Client: The target is a PadR family transcriptional regulator from Frankia. The site is a mostly helical surface formed by stretches near both ends of its chain.

Target sequence: MREFQRGAVRLHILHHAAEQEIHGAWMTEELARHGHHISPGTLYPTLHRLEADGLLASEQRVIDGRTRRMYRATEAGKRALAEDRRALAELAREVLGRDTSP

Starting minibinder, 74 residues: SKARRRRIMRAKSVLLFMLAERAARNIRAVIREARASGGAISREEVRRRIRKILETFASHLKRLLEVTSRLLNQ

Predicted complex (target, then binder):
């Protein structure tokens, strides 16, 4: 279960980070809106791994008087997102595609 | 390649998660509808609908495993 959830979390992180800068608390709330209730113990290691892999870059900023680490997708992160989306779409088509009701 | 294998495994994980969430959502909807029906939907009918949802999930899971095995052996 946790391994499968990580794949979905990765995809969501890259999706949003490719469109805007994000921070952990924002991402937690955004995932919850989509029914993904992800603990900080899952989210932050995922952000750290994506940054270590060169898919995200981060810097600290002060927002509303608080220091927050802002993440954005690198060019490699945007390419990884596109590749992951293509692979998912292809797999989904084969598994769910031409199914017919009995 | 190692990169291709990782992409396939990630896609498998994401799709499995989505299928499981879809099944869970559909089961909750059946229970909600039965409660709202005031007894019009029998307990036997509820069980039948849930069984069908689980059978559909199992079928999709089987195909997911077959398709990913094929892709990883290319």
């Amino acid at each position: 279960m946790r391994e499968f959830q990580r794949g979905a979390v990765r995809l969501h992180i890259l999706h949003h980070a490719a469109e805007q800068e994000i921070h952990g608390a924002w991402m937690t709330e955004e995932l919850a809106r989509h029914g993904h209730h992800i603990s900080p113990g899952t989210l932050y290691p995922t952000l750290h791994r994506l940054e270590a892999d060169g898919l995200l870059a981060s810097e600290q900023r002060v927002i509303d008087g608080r220091t927050r680490r802002m993440y954005r997708a690198t060019e490699a992160g945007k390419r990884a997102l596109a590749e992951d989306r293509r692979a998912l779409a292809e797999l989904a088509r084969e598994v769910l595609g031409r199914d017919t009701s009995p | 390649s190692k990169a291709r294998r990782r992409r396939i495994m990630r896609a498998k994980s994401v799709l499995l998660f989505m299928l499981a969430e879809r099944a869970a959502r559909n089961i909750r909807a059946v229970i909600r509808e039965a409660r709202a029906s005031g007894g019009a939907i029998s307990r036997e009918e509820v069980r039948r609908r849930i069984r069908k949802i689980l059978e559909t999930f199992a079928s999709h899971l089987k195909r997911l495993l077959e398709v990913t095995s094929r892709l990883l052996n290319q």

How are variants judged?

Consultant: Each is built on the incumbent, the best design so far, and compared with it. Structures and outcomes alike reflect a computed view of the interface, with nothing measured in a lab.

Client: What does Leu15Arg + Arg63Lys + Arg70Lys do to the binder?

Consultant: It ranks far worse. No reliable pose emerges, so only the old contacts offer clues. Leu15 lay against target Leu91, Ala92 and Val95, where a charge is probably unwelcome, and both arginines bonded to target Glu94.

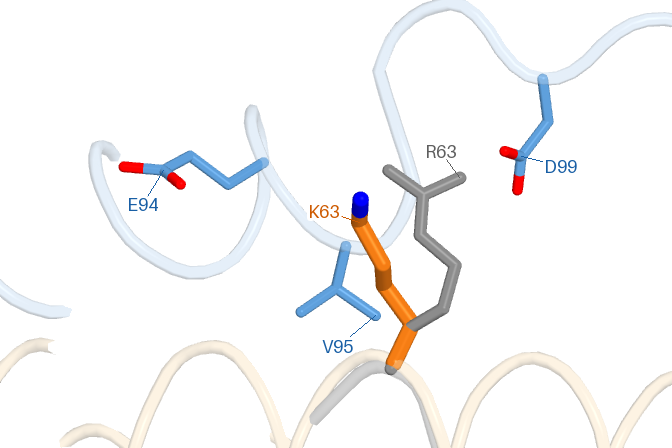
Arg63Lys overlaid on the earlier pose, with the old side chain gray, the new one orange, and target Glu94, Val95 and Asp99 blue. These views use one predicted model apiece and draw its polar contacts as dashes; the text counts only contacts that most of the models share.

Client: And Ser13Asn + Leu71Lys?

Consultant: Predicted affinity increases, making this the incumbent. Asn13, on the binder's first helix, touches target Phe4 as serine did. On the second helix, Leu71 only grazed target Leu91, whereas lysine rests against it and forms salt bridges with target Glu90 and Glu94. That charge pairing plausibly helps, though neither mutation is tested alone.

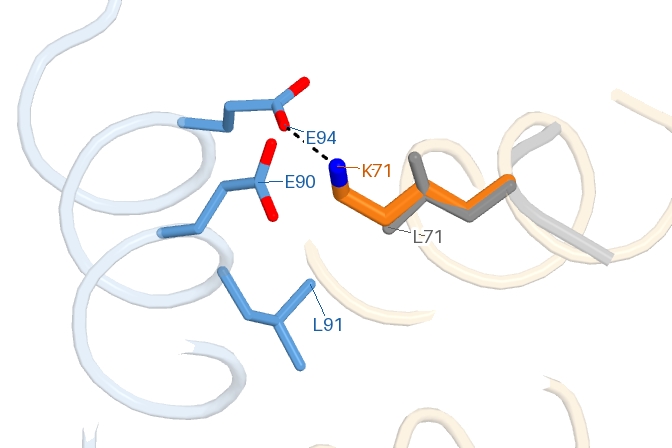
Leu71Lys beside target Glu90, Leu91 and Glu94.

Client: What about Arg10Gln + Leu64Phe + Lys71Tyr?

Consultant: It is predicted to destabilize the complex severely, and its placement is uncertain. The binder gives up charges that paired with target Asp84, Glu90 and Glu94, while phenylalanine may crowd target Leu91 and Val95.

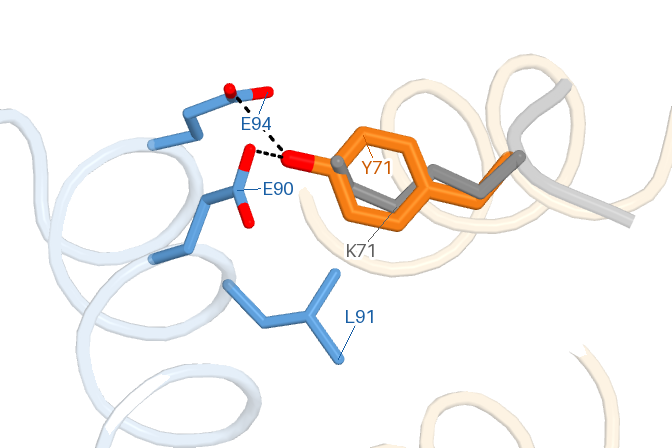
Lys71Tyr with target Glu90, Leu91 and Glu94.

Client: How does Ala11Ile + Phe17Tyr fare?

Consultant: It ranks about the same, so the incumbent stays. Isoleucine extends alanine's contacts with target Ala87 and Leu88 to Asp84 and Leu91, and tyrosine keeps phenylalanine's neighbors. Losses elsewhere, including binder Arg7's salt bridge to target Glu83, may offset the added packing.

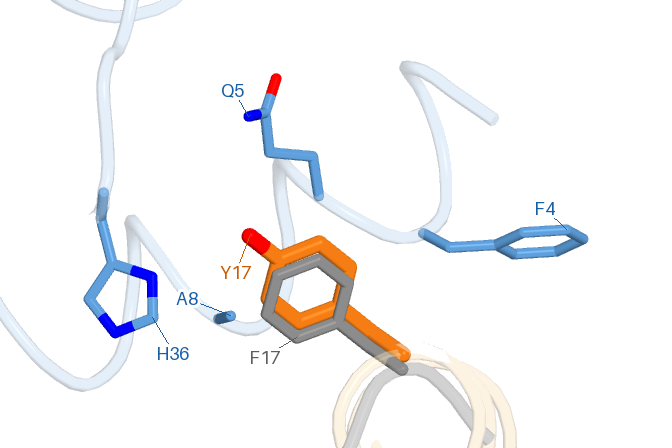
Phe17Tyr among target Phe4, Gln5, Ala8 and His36.

Client: Ala11Phe + Val67Thr + Thr68Val?

Consultant: Predicted affinity decreases sharply, with no dependable pose. A ring may not fit where alanine met target Ala87 and Leu88, and threonine brings a hydroxyl to where valine met target Leu91 and Val95.

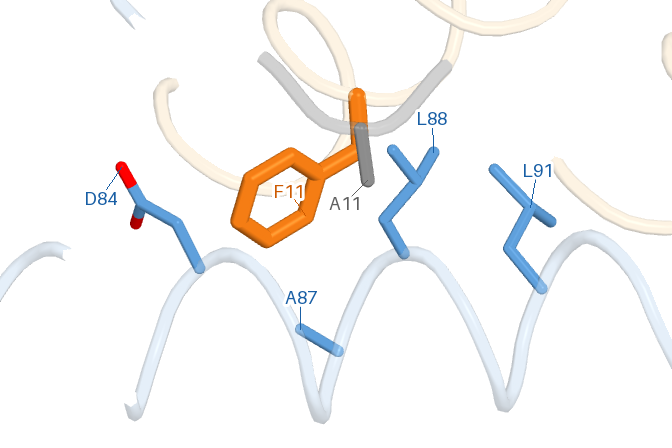
Ala11Phe near target Asp84, Ala87, Leu88 and Leu91.

Client: What happens with Ala11Ile + Phe17Leu + Lys71Ile?

Consultant: This is predicted to diminish binding. The binder's Phe17 spanned target Phe4, Gln5, Ala8 and His36, but leucine reaches only Phe4. Ile71 forfeits lysine's salt bridges. These losses apparently outweigh gains such as Ile11 reaching target Asp84.

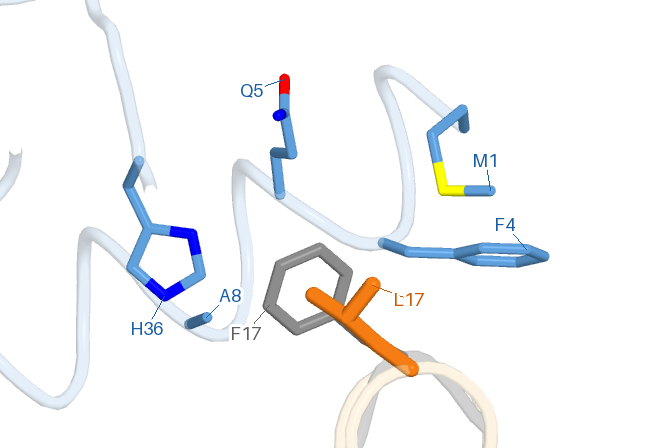
Phe17Leu with target Met1, Phe4, Gln5, Ala8 and His36.

Client: And Ala11Phe + Leu16His + Arg22Ile?

Consultant: That variant ranks much worse. Binder Phe11 gains target Asp84 but loses Leu88, and binder Arg7 parts from target Glu83, suggesting the ring fits poorly. The other mutations may contribute: His16 still meets target Phe4 but is more polar, and Ile22 loses arginine's faint contact with target Leu96.

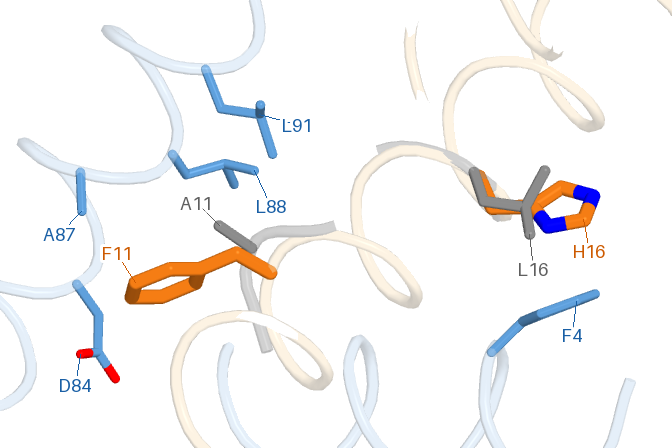
Ala11Phe + Leu16His near target Phe4, Asp84, Ala87 and Leu88.

Client: What of Leu16Gln + Phe17Leu + Arg22Gly?

Consultant: Predicted affinity decreases greatly, and the binder sits differently. Its residue 16 leaves target Phe4 to hydrogen-bond with Glu90 and the Ala87 backbone. Binder Leu17 has no stable partner, and Gly22 only brushes target Glu3. The original hydrophobic pair may help orient the helix.

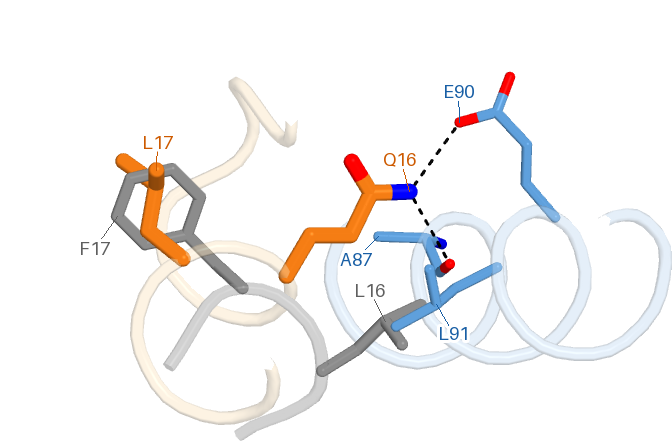
Leu16Gln + Phe17Leu near target Ala87, Glu90 and Leu91, with the old binder overlaid on the new pose.

Client: Arg10Lys + Val14Ser?

Consultant: The pair is predicted to destabilize the complex markedly, leaving no trustworthy pose. Val14 nestled against target Gly7, Leu11 and Leu88, a nonpolar patch that serine probably fills poorly. Lysine keeps the charge that paired with target Asp84, though perhaps not the geometry.

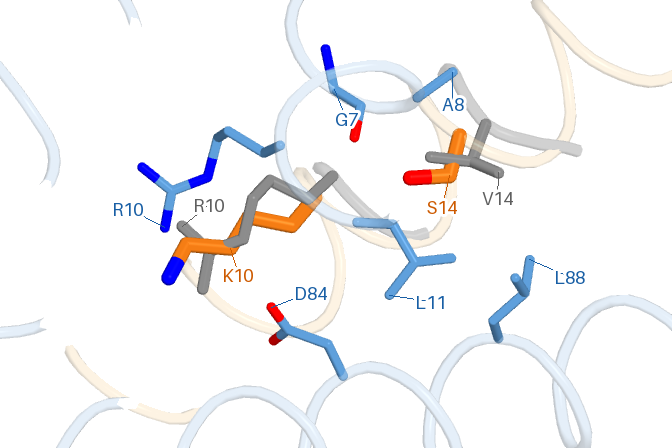
Arg10Lys + Val14Ser with target Gly7, Arg10, Leu11, Asp84 and Leu88.

Client: How about Leu16Ile + Leu64Met + Arg70Lys?

Consultant: Predicted affinity is essentially unchanged, and the incumbent remains. Ile16 retains target Phe4, Met64 keeps target Val95 but loses Leu91, and Lys70 drops the salt bridge to target Glu94. That bridge seems dispensable here, perhaps because binder Lys71 also pairs with this glutamate.

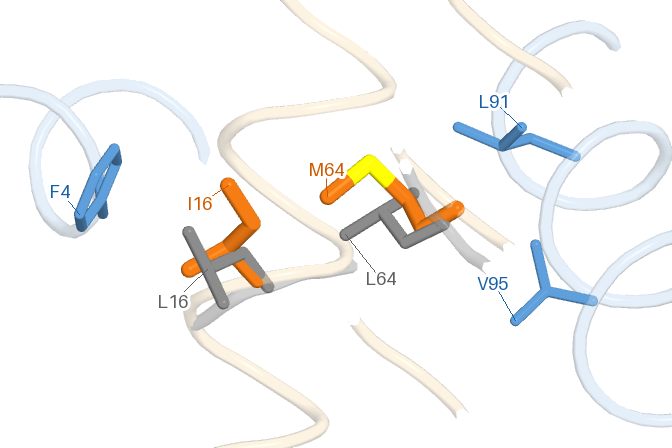
Leu16Ile + Leu64Met beside target Phe4, Leu91 and Val95.

Client: And Arg10Glu + Arg63Lys + Arg70Ile?

Consultant: It ranks far worse. The binder's Arg10 lay near the target's own Arg10 while pairing with target Asp84. Glutamate reverses this, attracting the arginine but facing the aspartate. Meanwhile, target Glu94 loses both its backbone hydrogen bond from binder residue 63 and its salt bridge from residue 70, which may add to the cost.

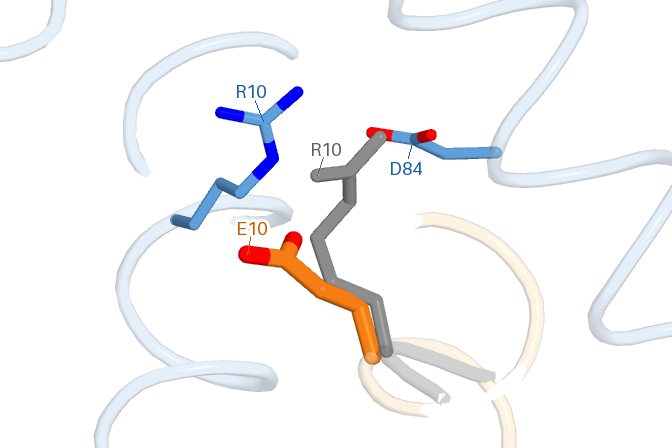
Arg10Glu with target Arg10 and Asp84.

Client: What does Arg10Ile + Lys12Phe + His60Leu give?

Consultant: Predicted affinity decreases. Isoleucine still touches target Arg10 but cannot pair with Asp84. Binder Phe12 hardly reaches the target, and Leu60 meets target Leu96 as histidine did, so the missing salt bridge is a reasonable suspect.

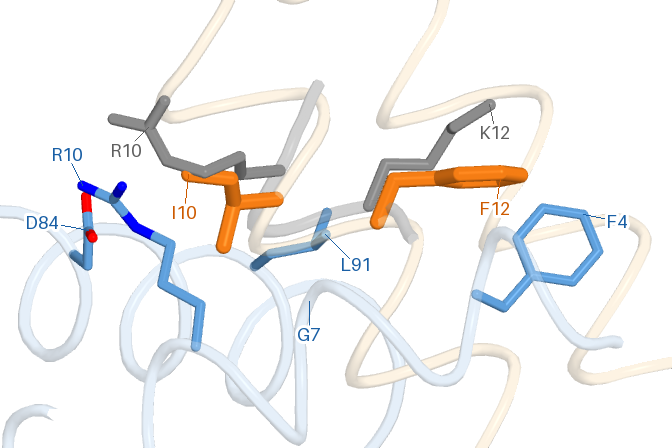
Arg10Ile + Lys12Phe near target Phe4, Arg10, Asp84 and Leu91.

Client: Ala11Ile + Phe17Tyr + Glu21Arg?

Consultant: This is predicted to boost binding and becomes the incumbent. Glu21 had no lasting contact, but arginine hydrogen-bonds to target His36 and the backbone of His34 and Gly35. Tyr17 also bonds to target His36 and reaches Met1, while Ile11 again broadens the packing. Since Ala11Ile + Phe17Tyr alone made little difference, Glu21Arg tips the balance, possibly in cooperation with the tyrosine.

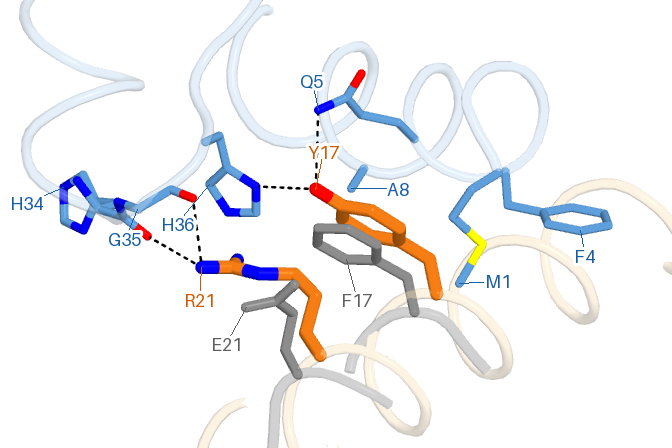
Phe17Tyr + Glu21Arg with target Met1, Phe4, His34, Gly35 and His36.

Client: What about Leu15Val + Arg63Phe?

Consultant: It ranks much worse, and the binder shifts. Leu15 reached target Leu88, Leu91, Ala92 and Val95, whereas the shorter valine keeps only Leu91. Phe63 loses the hydrogen bond to the target's Glu94 backbone and merely skims Val95. Either loss could matter.

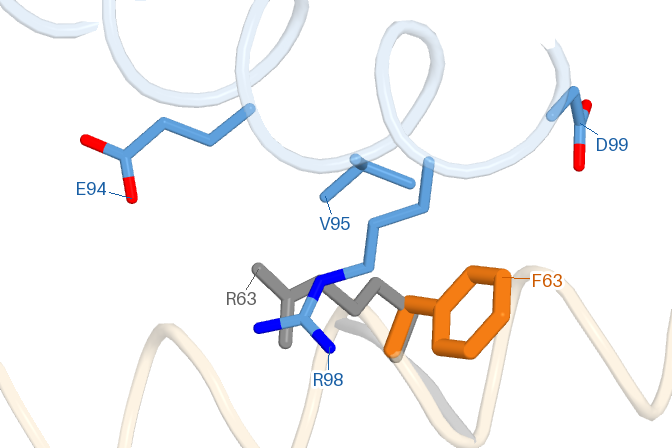
Arg63Phe near target Glu94, Val95, Arg98 and Asp99.

Client: And Ile11Gly + Tyr17Phe + Met18His?

Consultant: They are predicted to diminish binding substantially, with no clear pose. Glycine removes the side chain lying against target Ala87, Leu88 and Leu91 and may loosen the helix. Phenylalanine lacks the hydroxyl for bonding to target His36, and histidine puts polarity where methionine touched target Leu88.

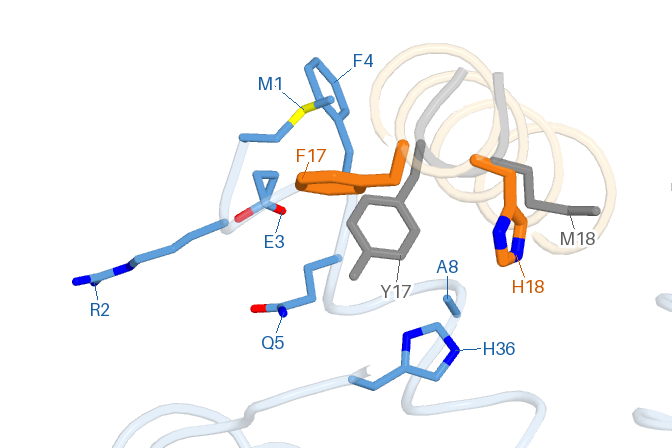
Tyr17Phe + Met18His overlaid on the earlier pose, near target Met1, Phe4, Gln5, Ala8 and His36.

Client: How does Leu15His + Val67Ile + Arg70His do?

Consultant: Predicted affinity decreases steeply, and the binder cannot be placed reliably. Histidine probably suits Leu15's nonpolar surroundings poorly. Extra bulk at binder position 67, beside target Leu91, or losing the arginine paired with target Glu94 could also contribute.

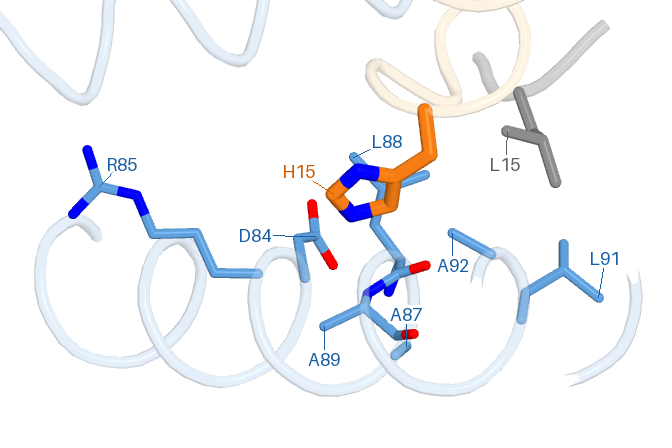
Leu15His overlaid on the earlier pose, near target Leu88, Leu91 and Ala92.

Client: Which design is best overall?

Consultant: The one carrying Ala11Ile + Ser13Asn + Phe17Tyr + Glu21Arg + Leu71Lys. It ranks far better than the start, and its interface is predicted with confidence.

Final sequence: SKARRRRIMRIKNVLLYMLARRAARNIRAVIREARASGGAISREEVRRRIRKILETFASHLKRLLEVTSRKLNQ

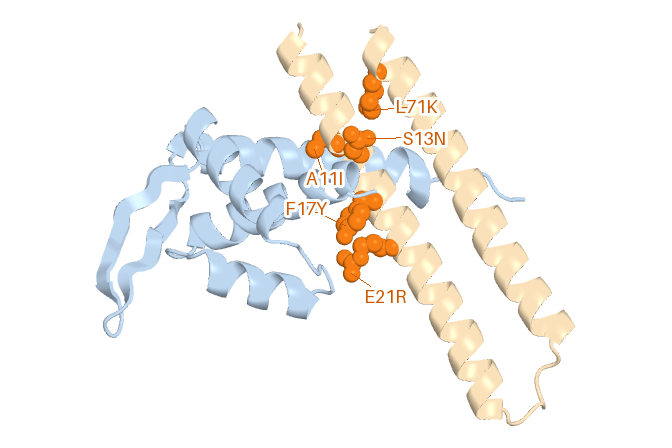
The final complex, with the target pale blue, the binder pale orange and side chains that differ from the start as orange spheres.

Client: So what does this target want from a binder?

Consultant: The predictions favor a nonpolar core with polar bonds around it. On the binder's first helix, aliphatic Ile11, Val14 and Leu15 cover the target surface around Leu88 and Leu91, although alanine also serves at 11. Leucine or isoleucine at 16 and an aromatic ring at 17 cover target Phe4. On the second helix, Val67 and leucine or methionine at 64 extend the core toward target Val95.

At the edges, the predictions favor long, positive side chains: binder Arg21, alongside Tyr17, for the target's His34 to His36 stretch, binder Arg10 for target Asp84, and binder Arg63 and Lys71 for target Glu94's backbone and side chain, respectively.

They disfavor polar residues at binder positions 14 to 16, valine at 15, phenylalanine or glycine at 11, leucine at 17, and removal of the charges at 10, 63 or 71. Those mutations all came in combinations, so each individual warning is an inference.